Mutations in a nanobody against a DUF3343 domain-containing protein from Intestinibacter

The site on this target, a DUF3343 domain-containing protein from Intestinibacter, mixes nonpolar side chains with accessible backbone and several positive charges. A binder has to cover the nonpolar surface without stranding the polar groups from which it displaces water. All structures and changes in binding described here come from computation, not experiment.

Target sequence: MNEMYIISFNSTHQAIKCDKVFGKNEMDYAVLPTPREITQSCGISIKFSIENIDNVKEIIDENQIEYKGMYKIFKQDGKKQVEEIN

Starting nanobody: QVQLQESGGGLVQAGGSLRLSCAVSGITFSDAFAYWYRQAPGKQRELVAIIDEDGNKIYADSAKGRFTISRDNTKNTVYLQMDNLKPEDTAVYYCNAGDDWDQYWGQGTQVTVSS

Modelled complex:
Amino acid sequence: MNEMYIISFNSTHQAIKCDKVFGKNEMDYAVLPTPREITQSCGISIKFSIENIDNVKEIIDENQIEYKGMYKIFKQDGKKQVEEIN
Amino acid sequence: QVQLQESGGGLVQAGGSLRLSCAVSGITFSDAFAYWYRQAPGKQRELVAIIDEDGNKIYADSAKGRFTISRDNTKNTVYLQMDNLKPEDTAVYYCNAGDDWDQYWGQGTQVTVSS
């Protein structure tokens, strides 16, 4: 069973901005298509390591990146579950 | 062993076209996402396009209207059709493919657009 943590965005522009900023800061991250369980979001999301969440939030604030939310995604009984994280 | 092999790069005049290919082996390609990135000299690598396992496509602004990503699951191959090429498109183009958990990079193919 795997779990992952993502940032979703309201616009493709903000998602691509995040990709560039995280790349420049050599963050541990990946670009993913937005999971279908997350509605009203652009199609690009950023996966990050949860142990880095404080640094992730700091970088986002410093670069004025606008995002929709942060989510934990995991499987329970073979089904994907989505929890927004604070 | 997972392998991604890009091909189709080269030298082309501005206004011309190229089709890049990326052959993927060692994973279940029909379940995979695929990406094209590019990196110009002295610049940061940037996303060009994504195609998900269902064939939905997402483009960076620099690619919209000129580039088309596509996939052929019977050949385990992702493509980037590049039309109306400009000198600014000169870069090494990288294929990336994988799933939510694991992603793999190709070694890149050079595209050079002369004015």
């Amino acid at each position: 069973m795997n779990e992952m943590y993502i940032i979703s965005f309201n616009s493709t522009h903000q998602a691509i901005k995040c990709d560039k900023v995280f790349g420049k800061n050599e963050m541990d991250y990946a670009v993913l298509p937005t999971p279908r369980e997350i509605t009203q979001s652009c199609g690009i999301s950023i996966k990050f390591s949860i142990e880095n969440i404080d640094n992730v939030k700091e970088i986002i604030d410093e670069n004025q990146i606008e995002y929709k939310g942060m989510y934990k995604i995991f499987k329970q009984d073979g089904k994907k579950q989505v929890e927004e994280i604070n | 062993q997972v392998q991604l092999q890009e091909s189709g790069g080269g030298l082309v005049q501005a206004g011309g076209s190229l089709r890049l290919s990326c052959a993927v082996s060692g994973i279940t390609f029909s379940d995979a996402f695929a990406y094209w990135y590019r990196q110009a000299p002295g610049k940061q690598r940037e996303l060009v396009a994504i195609i998900d396992e269902d064939g939905n496509k997402i483009y960076a602004d620099s690619a919209k209207g000129r580039f088309t990503i596509s996939r052929d699951n019977t050949k385990n191959t992702v493509y980037l059709q590049m039309d109306n090429l400009k000198p600014e498109d000169t870069a090494v183009y990288y294929c990336n493919a994988g799933d939510d958990w694991d992603q793999y990079w190709g070694q890149g193919t050079q595209v050079t657009v002369s004015s």

Numbering is sequential along each chain, with no antibody scheme applied. At the start, the nanobody's F33 in CDR1 rests on the target's L32 and P33, while Y35 and Q103 hydrogen-bond to the backbone of the target's V31. CDR2 covers the target's P33, G43 and I44, CDR3 reaches its N-terminal residues, K47 and K80, and framework Q44 meets its K20 and K24. Each candidate mutates the parent, meaning the best nanobody so far, and is compared with it.

Candidate 1. Changing Y to W at position 35, in CDR1, leaves computed binding about the same. Y35 lies against the target's V31 and hydrogen-bonds to its backbone, whereas the indole only grazes that residue. The nanobody's Q103 gains a hydrogen bond to target K47, which may offset the loss. The parent stays.

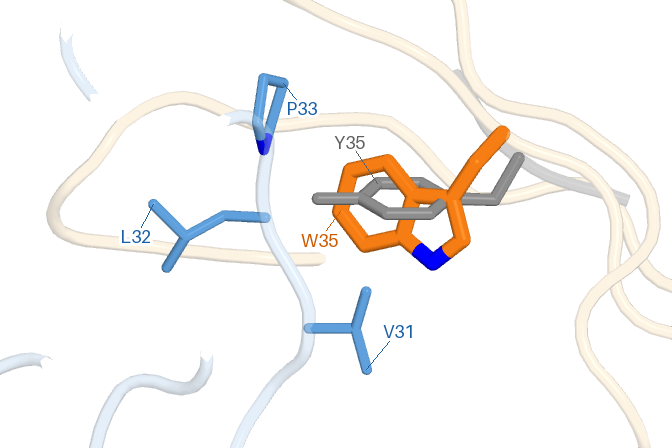
Y to W at position 35 near target V31, L32 and P33, with the old side chain gray, the new one orange and target residues blue. Throughout, dashed lines are the polar contacts of just the one model drawn; the description keeps to bonds found in a majority of the models.

Candidate 2. With G to S at position 55, in CDR2, the modelled interaction is essentially unchanged. Neither residue makes a lasting contact with the target, so the added hydroxyl apparently has nothing to engage. G55 is retained.

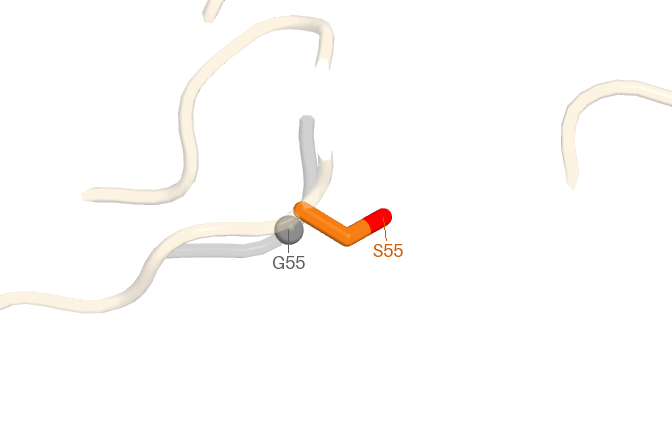
G to S at position 55, with no target residue close enough to draw.

Candidate 3. D to Y at position 100, in CDR3, makes the nanobody more likely to bind, by the model. D100 touches the target's M4, hydrogen-bonds through its backbone to K47 and forms a salt bridge with K80. Y100 gives up both polar links but lies against target M4, L32, P35 and K80, while the nanobody's F33 loses contact with L32. Burying a ring in this largely nonpolar patch seems to be worth more than the ion pair. This candidate becomes the parent.

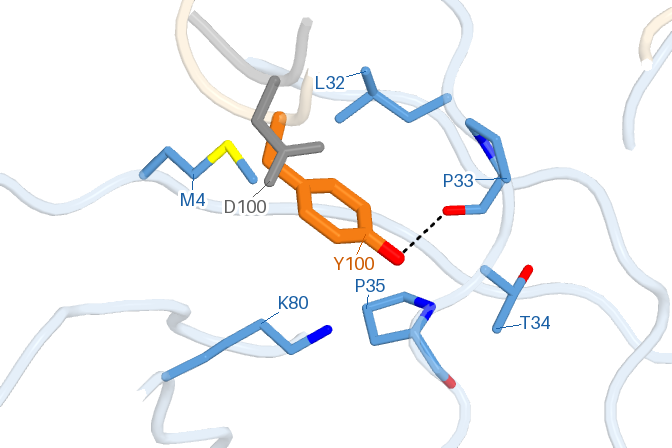
D to Y at position 100 among target M4, L32, P35 and K80.

Candidate 4. Q to F at position 103, in CDR3, lowers computed binding. The glutamine hydrogen-bonds to the backbone of target V31; phenylalanine cannot, and leans on target A30 instead. A purely nonpolar ring probably suits this spot beside exposed backbone poorly. The mutation is dropped.

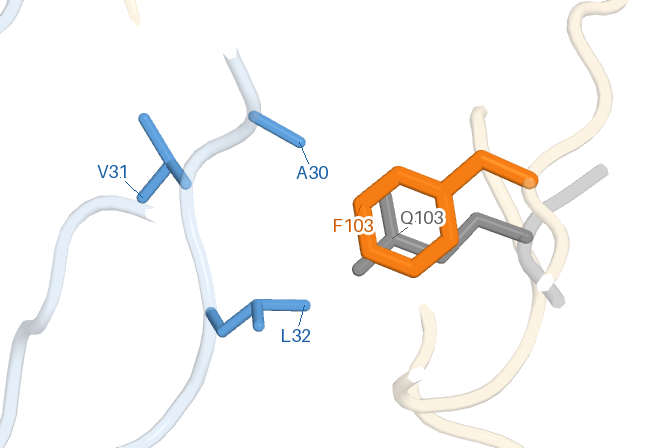
Q to F at position 103 beside target A30, V31 and L32.

Candidate 5. After D to Y at position 52, in CDR2, the modelled interaction gets weaker. Both side chains touch the target's P33, and tyrosine even adds a hydrogen bond to the backbone of target G43, so the contacts do not explain the decline. Losing a negative charge near the target's R36 may contribute. D52 stays.

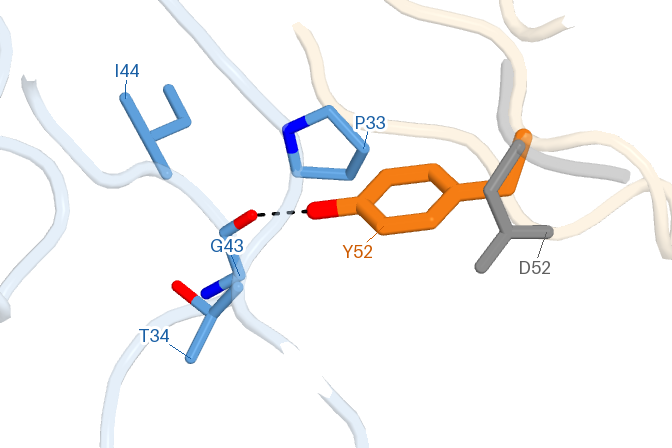
D to Y at position 52 near target P33, G43 and I44.

Candidate 6. Combining F to E at position 33 with Q to E at position 103 makes binding far less likely, by the model. In the parent, F33 covers target P33 and Q103 bonds to the backbone of target V31. The variant cannot be placed reliably, so its contacts are unknown. Burying carboxylates against proline or near a backbone carbonyl would be costly, but the two effects cannot be separated. Both mutations are discarded.

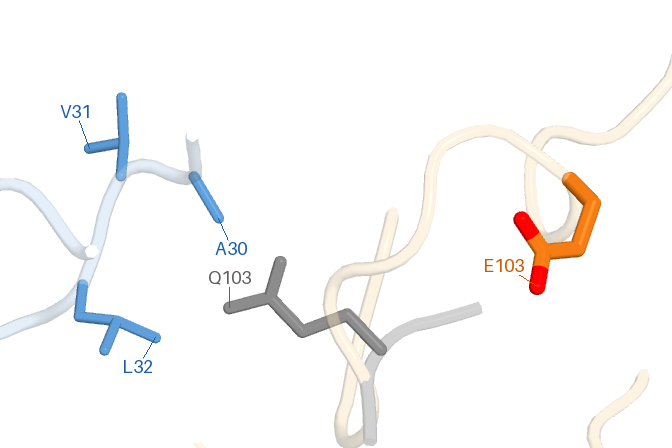
Q to E at position 103, laid onto the parent's pose beside target A30, V31 and L32.

Candidate 7. F to I at position 29, in CDR1, together with W to F at position 101, in CDR3, brings computed binding down. Position 29 has no stable target contact either way. In this parent W101 spreads over the target's N2, E3, M4, I73, F74 and K75, while F101 reaches only M4, F74 and K75. The smaller footprint may matter, though position 29 could also affect the shape of CDR1. The parent is kept.

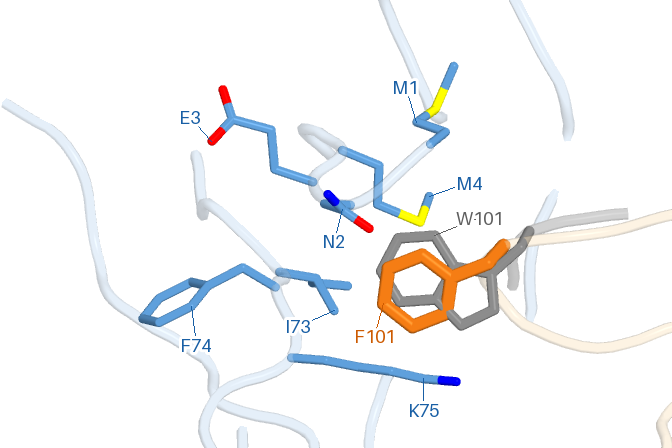
W to F at position 101 near target N2, E3, M4, I73, F74 and K75.

Candidate 8. With D to N at position 102 and Q to H at position 103, both in CDR3, the modelled interaction gets stronger. Position 102 stays clear of the target. H103 loses the glutamine's bond to target V31 and only brushes A30, V31 and L32, so that bond appears dispensable. Elsewhere, the nanobody's F33 regains target L32, and framework E46 forms a salt bridge with target K20. The benefit may therefore be indirect, and neither mutation can be credited alone. Both are carried forward.

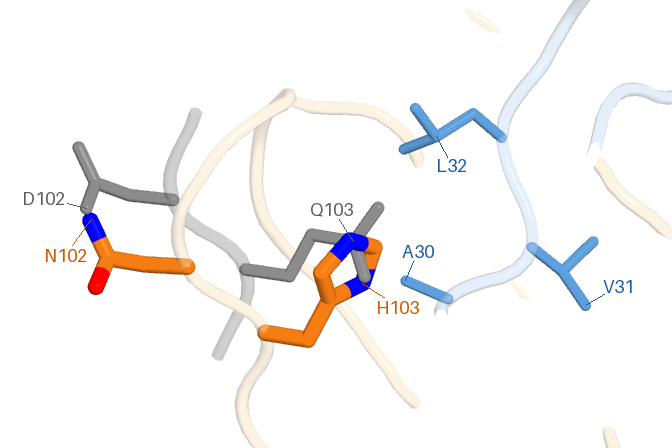
Q to H at position 103 and D to N at position 102, with target A30, V31 and L32.

Candidate 9. F to M at position 33 sends computed binding sharply down. F33 spans the target's L32 and P33, but methionine holds only P33. New contacts from the nanobody's W101 to target K75 and from H103 to target L32 do not compensate. A flexible chain is probably a poor substitute for a flat, rigid ring here. F33 remains.

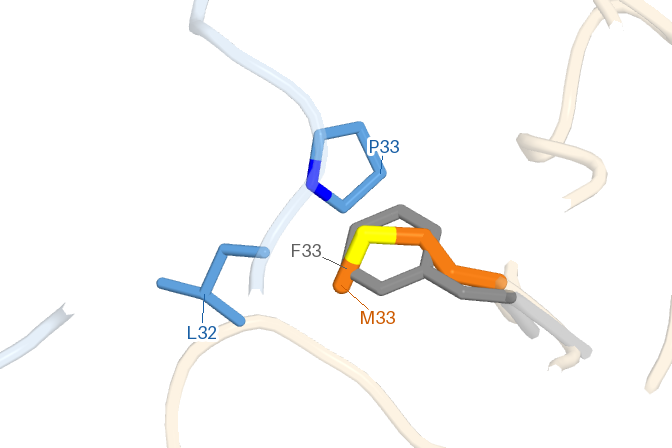
F to M at position 33 beside target L32 and P33.

Candidate 10. With F to Y at position 33, the nanobody is much less likely to bind, by the model. Y33 keeps target P33 but loses L32. The nanobody's Y35, Q44 and E53 gain contacts with target P33, G23 and R36, respectively. However, its E46 loses the salt bridge to target K20, Q44 no longer lies against that lysine, and D52 leaves target P33. One added hydroxyl seems enough to disturb the wider fit, and the mutation is not kept.

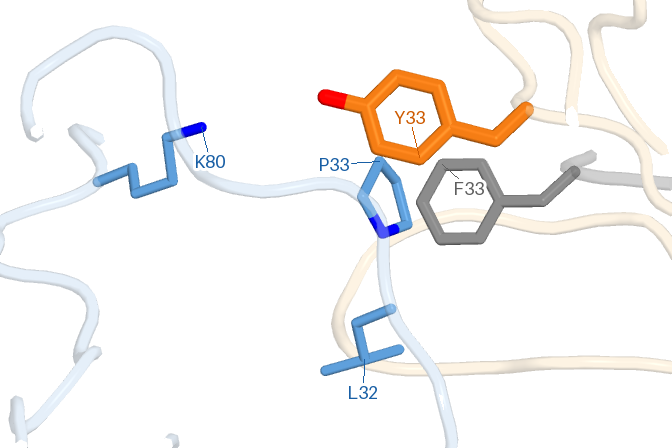
F to Y at position 33 near target L32, P33 and K80.

Candidate 11. W to D at position 101 raises computed binding. In the current parent, W101 has lost its earlier broad footprint and only skims the target's N2, E3 and K47. Aspartate forms a salt bridge with K47, plausibly a better use of the position than a large, poorly buried ring. This candidate is the new parent.

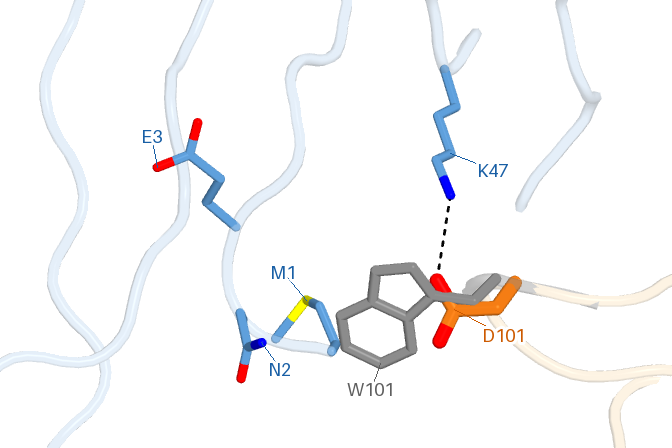
W to D at position 101 near target M1, N2, E3 and K47.

Candidate 12. F to R at position 33 plus Y to F at position 100 greatly weakens the modelled interaction. In the parent, F33 covers target L32 and P33, while Y100 lies against target M1, M4 and L32 and bonds through its backbone to K47. No dependable pose emerges for the variant. A charge on the nonpolar patch is the likelier cause, given the other results at position 33, but F100 is not tested alone. Neither mutation is kept.

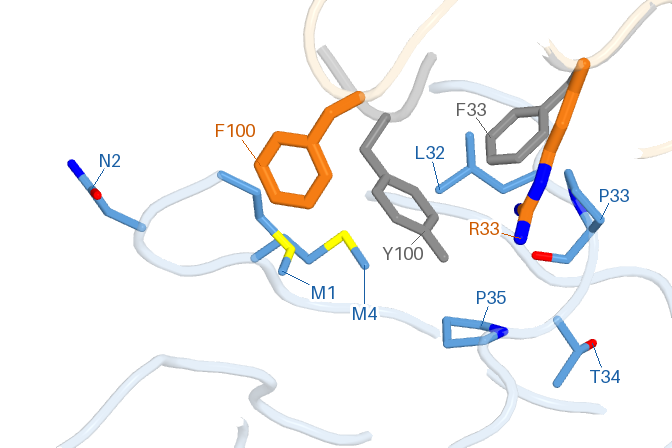
Y to F at position 100 and F to R at position 33, laid onto the parent's pose near target M1, M4, L32 and P33.

Candidate 13. Computed binding falls steeply with I to L at position 58, in CDR2, and D to I at position 101. L58 keeps the target's G43 and I44 but loses P33. I101 cannot form the salt bridge with target K47 and makes only glancing contact. Losing that charge pair is a plausible cause, although the mutations are not separated. The parent stands.

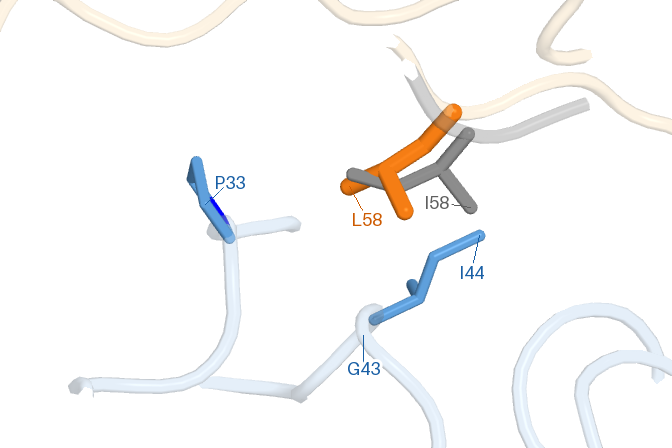
I to L at position 58 near target P33, G43 and I44.

Candidate 14. I to T at position 58 leaves the nanobody about as likely to bind, by the model. Threonine also keeps target G43 and I44 and loses P33. The nanobody's I50 picks up target P33 and its L47 reaches target I44, while the salt bridge from D52 to target R36 disappears. Neighbours seem able to cover for the smaller residue, which suggests that the lost P33 contact alone does not explain candidate 13. I58 is retained.

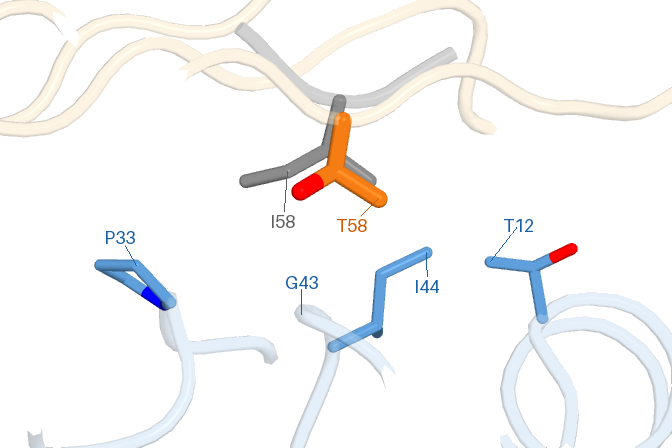
I to T at position 58 near target T12, P33, G43 and I44.

Candidate 15. Pairing F to L at position 33 with Y to W at position 35 makes the modelled interaction far weaker. The parent's two rings together cover the target's V31, L32 and P33, with Y35 bonded to the V31 backbone. The variant's placement is too uncertain to assign contacts, and either mutation could be responsible. Both are dropped.

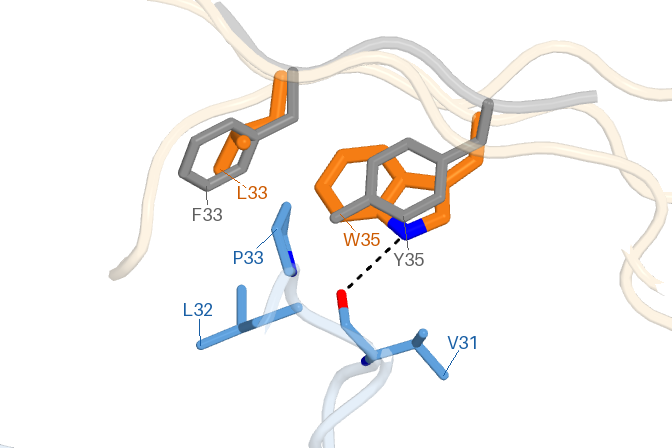
Y to W at position 35 and F to L at position 33, with target V31, L32 and P33.

Candidate 16. Y to W at position 35, alone on the current parent, cuts computed binding heavily. W35 keeps both the hydrogen bond and the packing with target V31 and adds L32, while the nanobody's I50 gains target P33. However, Q44 no longer lies against target K20, and D52 loses its salt bridge to target R36. These changes do not clearly account for so large a drop. Since the same mutation is neutral in candidate 1, its effect appears to depend on the surrounding design. Y35 stays.

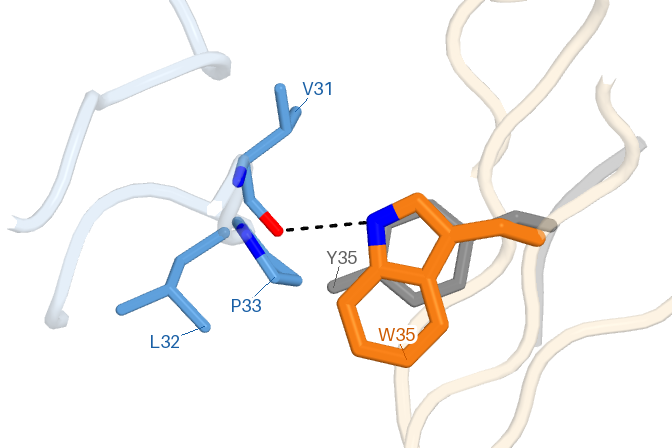
Y to W at position 35 beside target V31, L32 and P33.

Candidate 17. D to I at position 99, in CDR3, leaves the nanobody far less likely to bind, by the model. D99 makes only slight contact with target L32, and the variant has no reliable pose, so contacts offer little explanation. The aspartate may help shape the loop that presents Y100 and D101. It is retained.

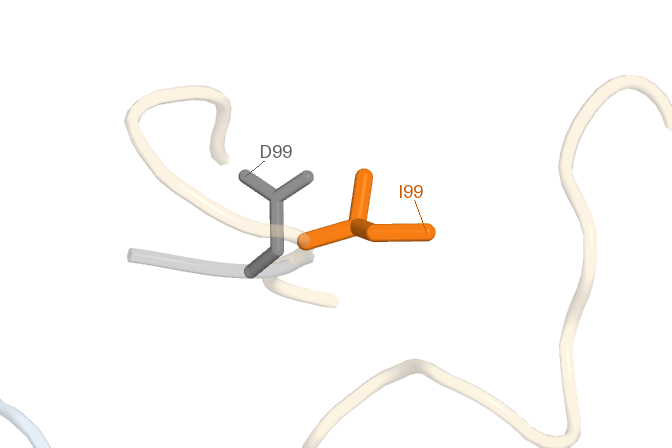
D to I at position 99, laid onto the parent's pose, with no target residue close enough to draw.

Candidate 18. F to M at position 33, now on the parent carrying D101, again weakens the modelled interaction greatly. This time methionine keeps target L32 and loses P33, and the nanobody shifts. Its I50, E53 and N56 gain contacts with target V31, K80 and P33, respectively, but Q44 and E46 both release target K20. The phenyl ring seems to help fix the position of the whole binder. The parent is unchanged.

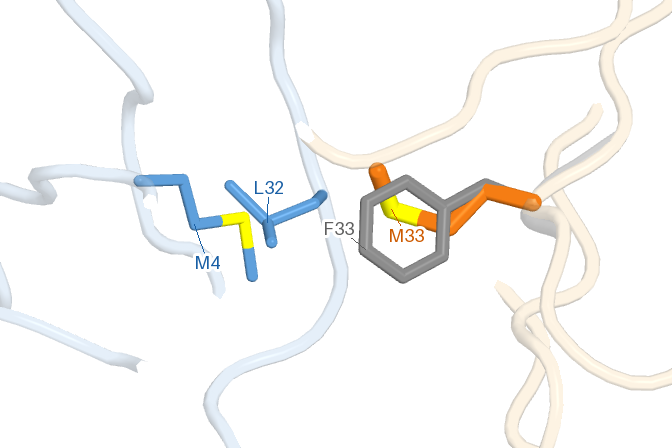
F to M at position 33 near target M4 and L32, with the parent laid onto the new pose.

The best design overall is candidate 11, which differs from the start by Y100, D101, N102 and H103, all in CDR3. It is far more likely to bind, by the model, and its interface is predicted with confidence.

Final nanobody: QVQLQESGGGLVQAGGSLRLSCAVSGITFSDAFAYWYRQAPGKQRELVAIIDEDGNKIYADSAKGRFTISRDNTKNTVYLQMDNLKPEDTAVYYCNAGDYDNHYWGQGTQVTVSS

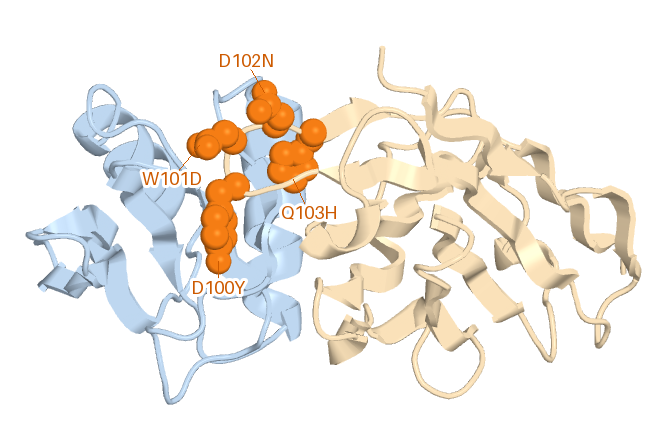
The final complex, with the target pale blue, the nanobody pale orange and side chains that differ from the start as orange spheres.

For this target, the predictions favor an aromatic core. Binder position 33 needs phenylalanine over the target's L32 and P33, position 35 does best with tyrosine bonded to the V31 backbone, and position 100 prefers tyrosine to aspartate against the target's M4 and L32. The binder's I50 and I58 cover target I44, with threonine tolerated at 58.

Around this core, the predictions favor acidic side chains facing the target's positive charges: D101 with K47, D52 and D54 with R36, and E46 with K20, whose backbone also bonds to the binder's Q44. N102 and H103 are favored as a pair. The changes to avoid are any of the tested replacements for F33, tyrosine at 52, phenylalanine at 103, tryptophan at 35 in the final design, and isoleucine at 99, even though D99 scarcely meets the target.